# Fitting an antibody to a charged helical face of SLU01_16170

A protein surface rich in charged side chains is an awkward thing to grip. Its acids and amines are already comfortable in water, so a binder has to offer them suitable partners while finding enough nonpolar surface to bury. That was the problem posed by two helices and the neighbouring loops of SLU01_16170, a UPF0349 protein from Bacilli. All structures and outcomes described here were computed, not measured, and real binding may differ.

Target sequence: MIVVNPIVEFCMSNLANGSQKTLEALEKDPNIDVLEYGCLSYCTKCAEGLYALVNGEVVEADTPEELTERIYQYIEENPLF

Starting antibody Fv: VH: QVQLQESGPGLVKPSETLSLTCTVSGFSISNYNWHWVRQAPGKGLEWLGVIDSDRDPDYNTPFTSRLTISVDTSKNQFSLKLSSVTAADTAVYYCAREYTRALDHWGQGTLVTVSS VL: EIVLTQSPDFQSVTPKEKVTITCRASQSSIGYRHWYQQKPDQSPKLLIKHASTLASGIPSRFSGSGSGTDFTLTINSLEAEDAATYYCQQVDDRIVTFGQGTKLEIK

Predicted starting complex, target first:
């Protein structure tokens, strides 16, 4: 079985707004690939709360604890293979 | 399928070192984090520690002076050594795989009795 | 140090009833809340991961929910095979904490 990690992408502006804790938690999981980018096309979501992209899809939350939980829920509900 | 199997002596004398090995089949040990958990007879689950995919261990605080967890990638095994055991260390010892921060596969457990 | 307190410690229940087990953490941590089932003389088995996601092969009568420091396990329409001890778990950083366990028996 080929192991393919889900990819979670963070915007640097959103990290500064509060998603840093989620990034740090996910980096400790060897089965998730974490990437950071400058702020891109999601300025409205950045203003509204915390978010990350999980395999290219937006996942949002109000707190880093909720964001982490929703990211894992999304991964489990949307397996890559 | 992923299978985990604990092995080692079932009887250990007080003050000696308890040594167990978990043999993993179905996955490379290098791709996951691996845990040891124990359960004294009639008691709840007690987490002992983890070794991550980079071979960096982390231990439950009461065990930091006595516990060593290590990996042998050539044998696809990870191991537990608990020094200076007493009767309080009598328990069923489980190894487990971490996936997405949950313990999704467990060994069958092995009873270790600490007795003279 | 995070302490997980389960309620109840023990419950004798009638088949087909709804059962709720609660777990309260002394501190909140990042989103790592799980439930395990342990039948007599068996290894623990992952039941629910990340508060609400059923593990593979787990019947839909099991569900989980949680917010903040409180999370719950619900068994809708209890079956005889559900007689077991249930443990909640929280992970803080890499440190794992288990609740003390809740034993369910069938009347």
């Amino acid at each position: 079985m080929i192991v393919v990690n889900p990819i979670v992408e963070f915007c640097m502006s959103n990290l500064a707004n509060g998603s840093q804790k989620t990034l740090e938690a996910l980096e400790k999981d060897p089965n998730i690939d974490v990437l950071e980018y400058g702020c891109l096309s999601y300025c409205t979501k950045c203003a509204e709360g915390l978010y990350a992209l999980v395999n290219g899809e937006v996942v949002e939350a109000d707190t880093p604890e909720e964001l982490t939980e929703r990211i894992y829920q999304y991964i489990e509900e949307n397996p890559l293979f | 399928q992923v299978q985990l199997q604990e092995s080692g002596p079932g009887l250990v004398k007080p003050s000696e070192t308890l040594s167990l090995t978990c043999t993993v089949s179905g996955f490379s040990i290098s791709n996951y984090n691996w845990h040891w958990v124990r359960q004294a007879p009639g008691k709840g689950l007690e987490w002992l520690g983890v070794i991550d995919s980079d071979r960096d261990p982390d231990y439950n605080t009461p065990f930091t002076s006595r516990l060593t967890i290590s990996v042998d990638t050539s044998k696809n095994q990870f191991s537990l050594k608990l020094s200076s055991v007493t009767a309080a260390d009598t328990a069923v010892y489980y190894c487990a795989r971490e996936y997405t921060r949950a313990l999704d596969h467990w060994g069958q457990g092995t009873l270790v009795t600490v007795s003279s | 140090e995070i302490v997980l307190t389960q309620s109840p410690d023990f419950q004798s229940v009638t088949p087909k009833e709804k059962v709720t087990i609660t777990c309260r953490a002394s501190q909140s941590s990042i989103g790592y809340r799980h439930w395990y089932q342990q039948k007599p003389d068996q290894s623990p088995k992952l039941l629910i991961k990340h508060a609400s996601t059923l593990a593979s092969g787990i019947p839909s009568r099991f569900s989980g929910s949680g917010s903040g420091t409180d999370f719950t396990l619900t068994i809708n329409s209890l079956e005889a095979e559900d007689a077991a001890t249930y443990y909640c778990q929280q992970v803080d950083d890499r440190i794992v904490t288990f609740g003390q366990g809740t034993k369910l028996e069938i009347k």

Residues are numbered sequentially along each chain, not by an antibody scheme. In the starting model, the heavy chain covered the target loop from Asp29 to Asn31 and reached Tyr72. The light chain lay across the helices, forming salt bridges with target Lys28, Glu69 and Glu76. Each design was made from, and compared with, the best one so far, called the baseline.

## 1. Light-chain Y32R

Light-chain Tyr32, in CDR-L1, rested against target Ala25, Thr68 and Tyr72 and hydrogen-bonded to the Ala25 backbone. With arginine there, the design was predicted to bind worse. It gave no reliable binding geometry, but a flexible, charged side chain was probably a poor match for this partly nonpolar patch.

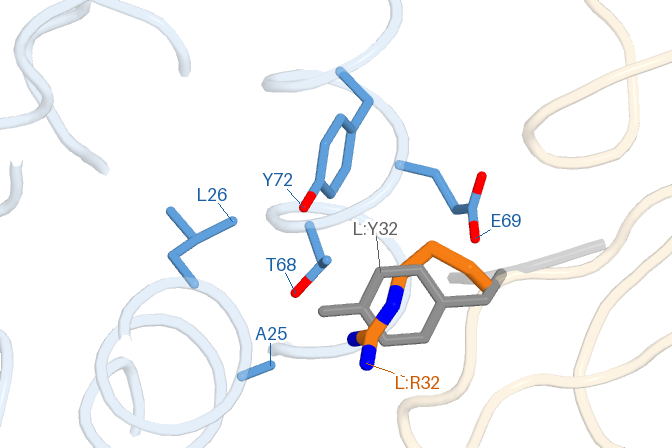
Light-chain Y32R near target Ala25, Thr68 and Tyr72, with the old side chain in gray, the new one in orange and target residues in blue. The close-ups each come from a single predicted structure, whose polar contacts are dashed; the text goes by what most predictions agree on, which may be fewer bonds.

## 2. Light-chain R33K

Next along CDR-L1, Arg33 formed a salt bridge with target Glu69. Lysine made a poorer predicted binder, whose placement on the target was uncertain. Since the charge was preserved, arginine's longer reach or its forked hydrogen-bonding group may have mattered.

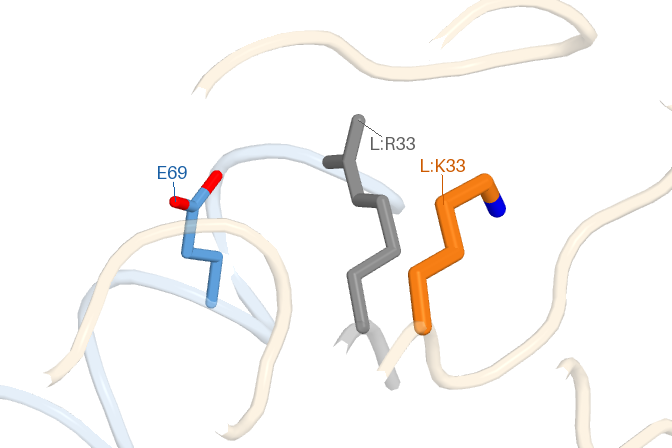
Light-chain R33K beside target Glu69.

## 3. Light-chain I30L

Light-chain Ile30, also in CDR-L1, touched target Lys21, Pro64 and Glu65. Changing it to its isomer leucine was predicted to be deleterious, and the new contacts could not be assigned. The two are similarly hydrophobic, which suggests that the position of the branch counted.

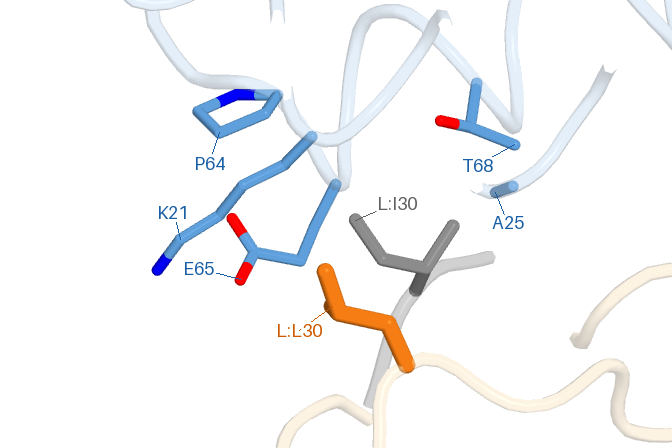
Light-chain I30L among target Lys21, Pro64 and Glu65.

## 4. Heavy-chain Y32H and S53W, light-chain S29H

Heavy-chain Tyr32 in CDR-H1 lay against target Asn31. Heavy-chain Ser53 in CDR-H2 only grazed target Pro30, as light-chain Ser29 in CDR-L1 did Glu65. The triple mutant was predicted to bind more weakly and gave no dependable complex. Lost packing or added bulk could have been responsible, but no mutation could be singled out.

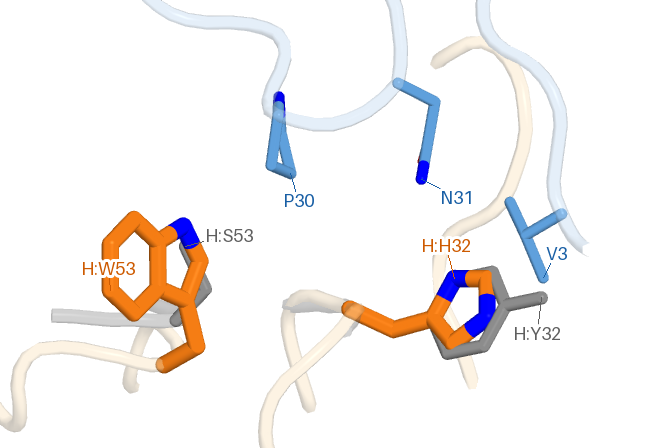
Heavy-chain S53W and Y32H, overlaid on the baseline pose near target Val3, Pro30 and Asn31.

## 5. Heavy-chain Y99S

In CDR-H3, Tyr99 also leaned on target Asn31. The serine design was predicted to bind worse and could not be placed with confidence. Serine keeps a hydroxyl but lacks the ring, so it probably fell short of the target loop.

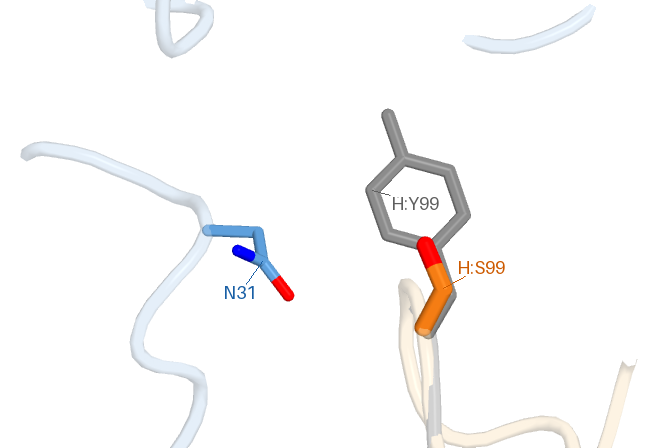
Heavy-chain Y99S, overlaid on the baseline pose beside target Asn31.

## 6. Heavy-chain Y99R, light-chain H50F and D93P

This design replaced heavy-chain Tyr99, against target Asn31, and two light-chain residues: His50 in CDR-L2, against target Tyr72, and Asp93 in CDR-L3, salt-bridged to target Lys28. It was a poorer predicted binder, with an unresolved interface. Proline cannot supply that salt bridge and restricts the backbone, although either of the other mutations could also have contributed.

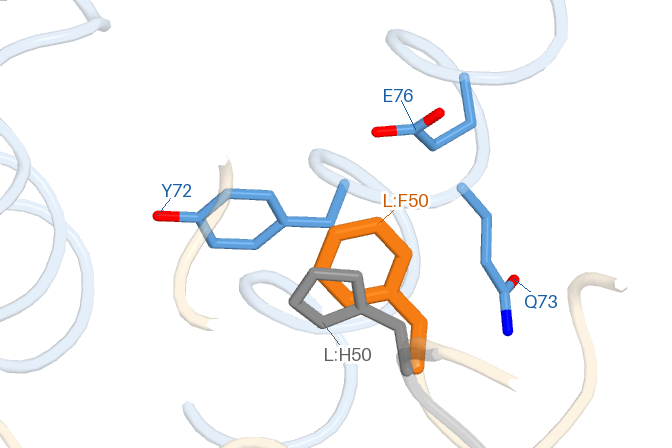
Light-chain H50F, overlaid on the baseline pose near target Tyr72, Gln73 and Glu76.

## 7. Heavy-chain Y99A

Here heavy-chain Tyr99, which covered target Asn31, was trimmed to a methyl group. The mutation was predicted to be deleterious, again without a trustworthy pose. Every design lacking this tyrosine had fared worse, suggesting that its ring supported the contact or the shape of CDR-H3.

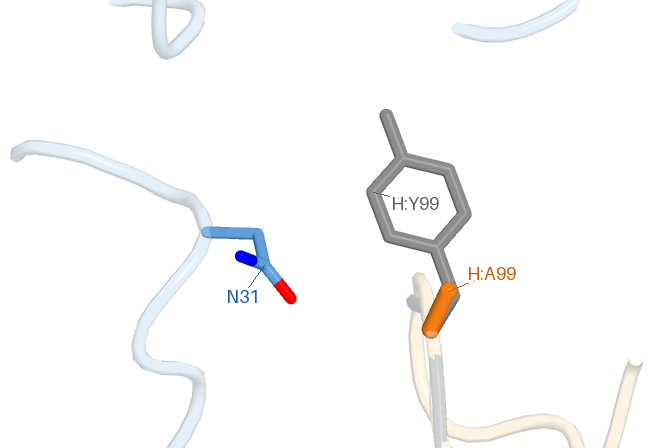
Heavy-chain Y99A, overlaid on the baseline pose beside target Asn31.

## 8. Light-chain S28T, K49R and T53I

Light-chain Ser28 in CDR-L1 brushed target Glu65. Framework Lys49 and CDR-L2 Thr53 both touched target Glu76, the lysine forming a salt bridge. The combination was predicted to bind more weakly, leaving the starting design as the baseline. No reliable contacts emerged to explain this, though larger side chains may have crowded Glu76.

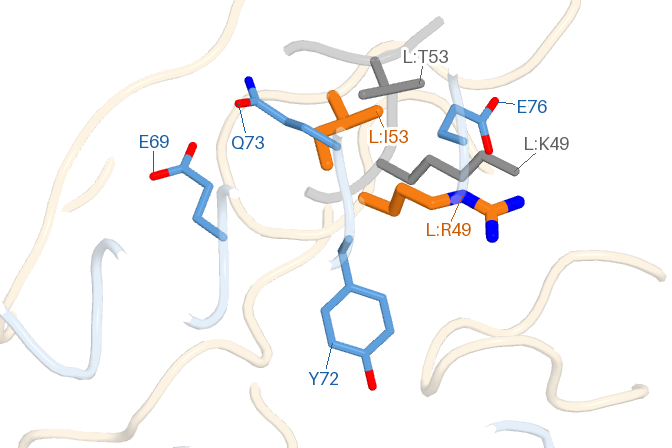
Light-chain T53I and K49R near target Tyr72, Gln73 and Glu76.

## 9. Heavy-chain T100Y

Heavy-chain Thr100, in CDR-H3, contacted only target Tyr72. With tyrosine in its place, the design was predicted to bind far better and became the baseline.

The new ring kept that contact and also reached target Pro6, Asn31, Ile32 and Ile75. It apparently filled a largely hydrophobic recess between helix and loops that threonine was too small to occupy. Shielding such surface from water is a common source of binding energy. Elsewhere, light-chain Tyr32 gained a hydrogen bond to target Tyr72.

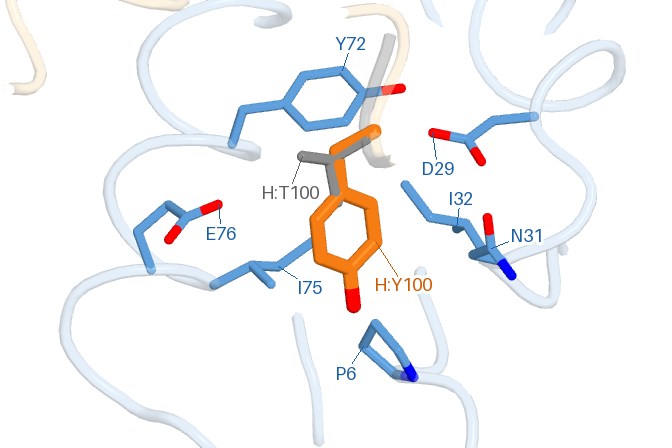
Heavy-chain T100Y among target Pro6, Asn31, Ile32, Tyr72 and Ile75.

## 10. Heavy-chain S53W and Y100V, light-chain Y32W

Heavy-chain Ser53 sat at the edge of target Pro30, and Tyr100 occupied the recess. Light-chain Tyr32 lay on target Thr68 and hydrogen-bonded to Ala25 and Tyr72. Replacing all three gave a far poorer predicted binder with no convincing pose. Valine is about the size of threonine and plausibly left the recess empty, but its effect could not be separated from that of the two bulky tryptophans.

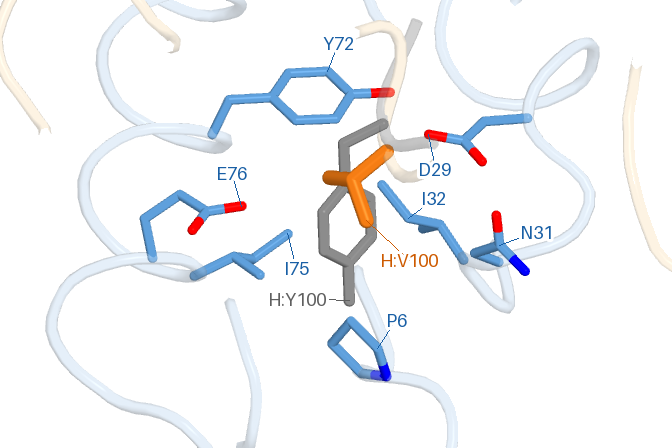
Heavy-chain Y100V among target Pro6, Asn31, Ile32, Tyr72 and Ile75.

## 11. Light-chain Y32I

Light-chain Tyr32, with its two hydrogen bonds and its packing against target Ala25, Thr68 and Tyr72, was now changed alone. The isoleucine design was predicted to bind more tightly and was carried forward.

The new side chain rested on target Thr68 and made neither hydrogen bond. Meanwhile, heavy-chain Arg101 gained contact with target Tyr72, and light-chain Arg94 with target Lys28. A compact nonpolar residue may have let the neighbouring loops settle closer, which would also fit the poorer results for designs carrying arginine or tryptophan here.

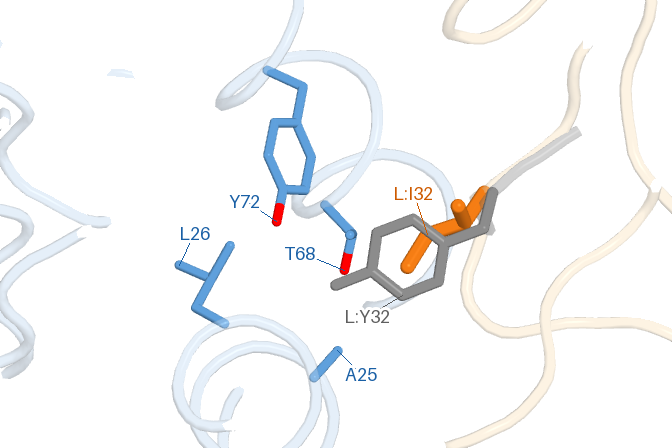
Light-chain Y32I near target Ala25, Thr68 and Tyr72.

## 12. Light-chain S29V, A51S and R94N

Light-chain Ser29 and CDR-L2 Ala51 made only glancing contact with target Glu65 and Glu69, respectively, while Arg94 in CDR-L3 lay against target Lys28. Together the mutations were predicted to be beneficial, and all three joined the baseline.

Light-chain Ser51 now hydrogen-bonded to Glu69, Asn94 touched Lys28 without placing a second positive charge beside it, and Val29 remained peripheral. The new bond and the reduced repulsion were both plausible contributors, though neither was tested alone. On the heavy chain, Ser53 settled against target Pro30, and Arg101 gained contact with Lys28 but lost a hydrogen bond to the Ala25 backbone. Heavy-chain Glu98 also came close to target Asp29, a potentially repulsive pairing.

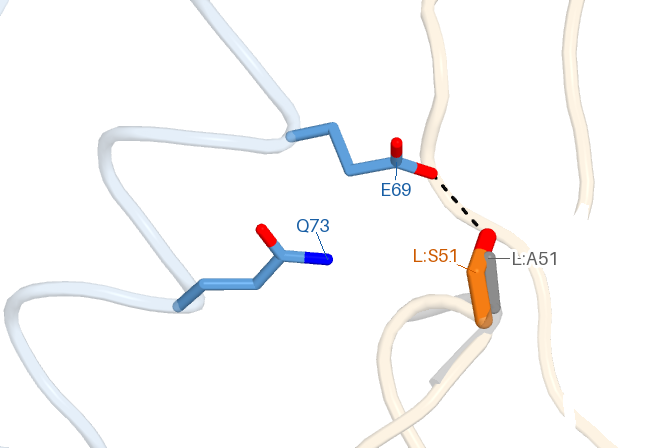
Light-chain A51S near target Glu69 and Gln73.

## 13. Heavy-chain R101Y

Heavy-chain Arg101, in CDR-H3, stretched across target Lys28, Asp29 and Tyr72. Tyrosine was predicted to be neutral and was not kept. It touched target Ala25 and Tyr72 and hydrogen-bonded to the Ala25 backbone. However, heavy-chain Ser53 lost its contact with target Pro30, and light-chain Ile32 lost one with Tyr72, so gains and losses may have cancelled.

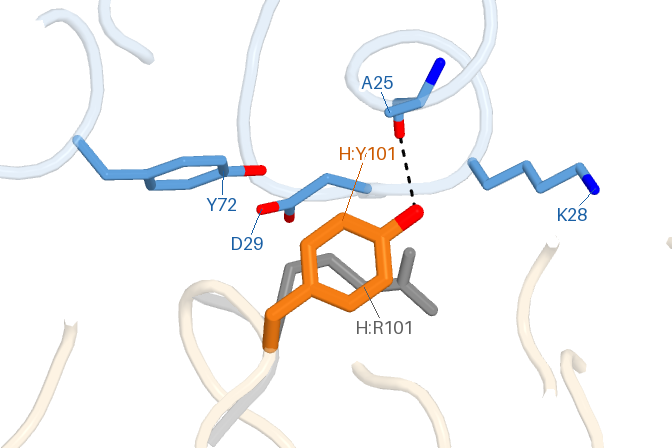
Heavy-chain R101Y among target Ala25, Lys28, Asp29 and Tyr72.

## 14. Light-chain S51L

Light-chain Ser51 donated a hydrogen bond to target Glu69. The leucine design was predicted to bind about equally well, so the baseline stood. Leucine packed against the glutamate instead. An exposed hydrogen bond competes with water, and this one was apparently worth no more than the packing that replaced it.

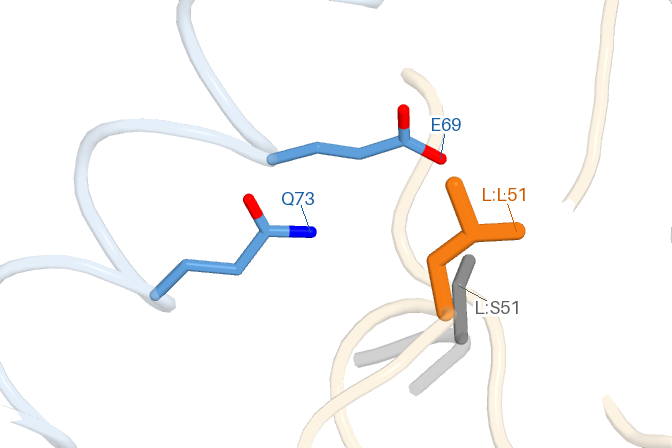
Light-chain S51L near target Glu69 and Gln73.

## 15. Heavy-chain R101K, light-chain S28T and S51T

Heavy-chain Arg101 spanned target Lys28, Asp29 and Tyr72, while light-chain Ser28 skimmed target Glu65 and light-chain Ser51 bonded to Glu69. The three mutations left predicted binding essentially unchanged and were not retained. Lys101 kept the Asp29 and Tyr72 contacts, Thr51 kept the hydrogen bond, and Thr28 stayed at the margin. Similar side chains seemed to be doing similar jobs.

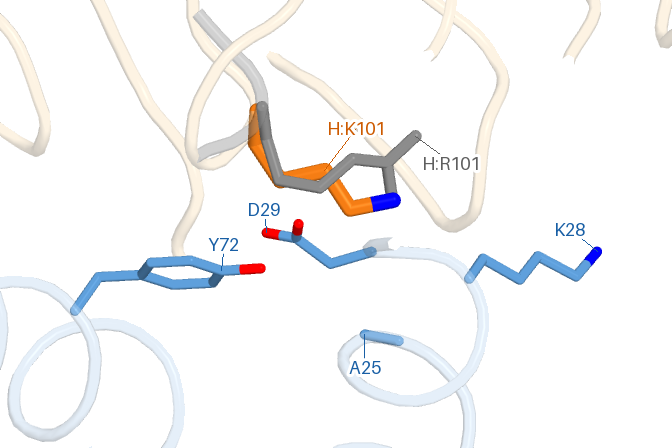
Heavy-chain R101K among target Ala25, Lys28, Asp29 and Tyr72.

## What this target wants from a binder

Design 12 was the best overall and was predicted to bind far better than the start. It carried heavy-chain T100Y and light-chain S29V, Y32I, A51S and R94N.

Final sequence: VH: QVQLQESGPGLVKPSETLSLTCTVSGFSISNYNWHWVRQAPGKGLEWLGVIDSDRDPDYNTPFTSRLTISVDTSKNQFSLKLSSVTAADTAVYYCAREYYRALDHWGQGTLVTVSS VL: EIVLTQSPDFQSVTPKEKVTITCRASQSVIGIRHWYQQKPDQSPKLLIKHSSTLASGIPSRFSGSGSGTDFTLTINSLEAEDAATYYCQQVDDNIVTFGQGTKLEIK

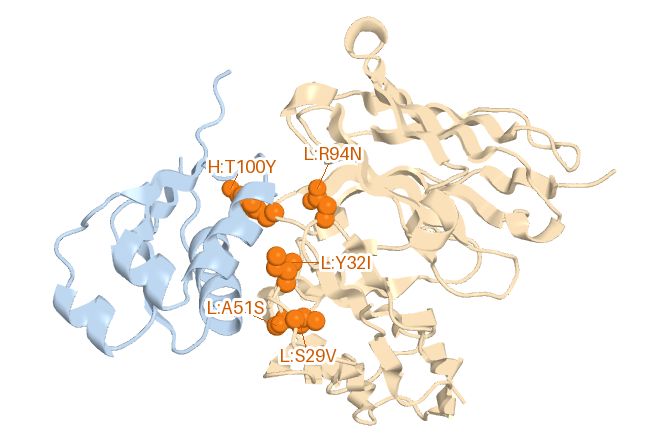
The final complex, with the target in pale blue, the binder in pale orange and side chains that differ from the start as orange spheres.

Above all, the predictions favored a large aromatic residue, tyrosine, at heavy-chain position 100, reaching the recess lined by target Pro6, Ile32, Tyr72 and Ile75. They also favored keeping heavy-chain Tyr99 against target Asn31, and compact, branched isoleucines at light-chain positions 30 and 32 on the helices.

Around this core, the best models paired light-chain Arg33, Lys49 and Asp93 with target Glu69, Glu76 and Lys28, although only Arg33 was tested alone. Heavy-chain position 101 accepted arginine, tyrosine or lysine, and light-chain position 51 accepted serine, leucine or threonine.

The predictions argued against small residues at heavy-chain positions 99 and 100, and against arginine at light-chain position 32. They also cautioned against assuming that a conservative mutation is harmless, since light-chain I30L and R33K each weakened predicted binding.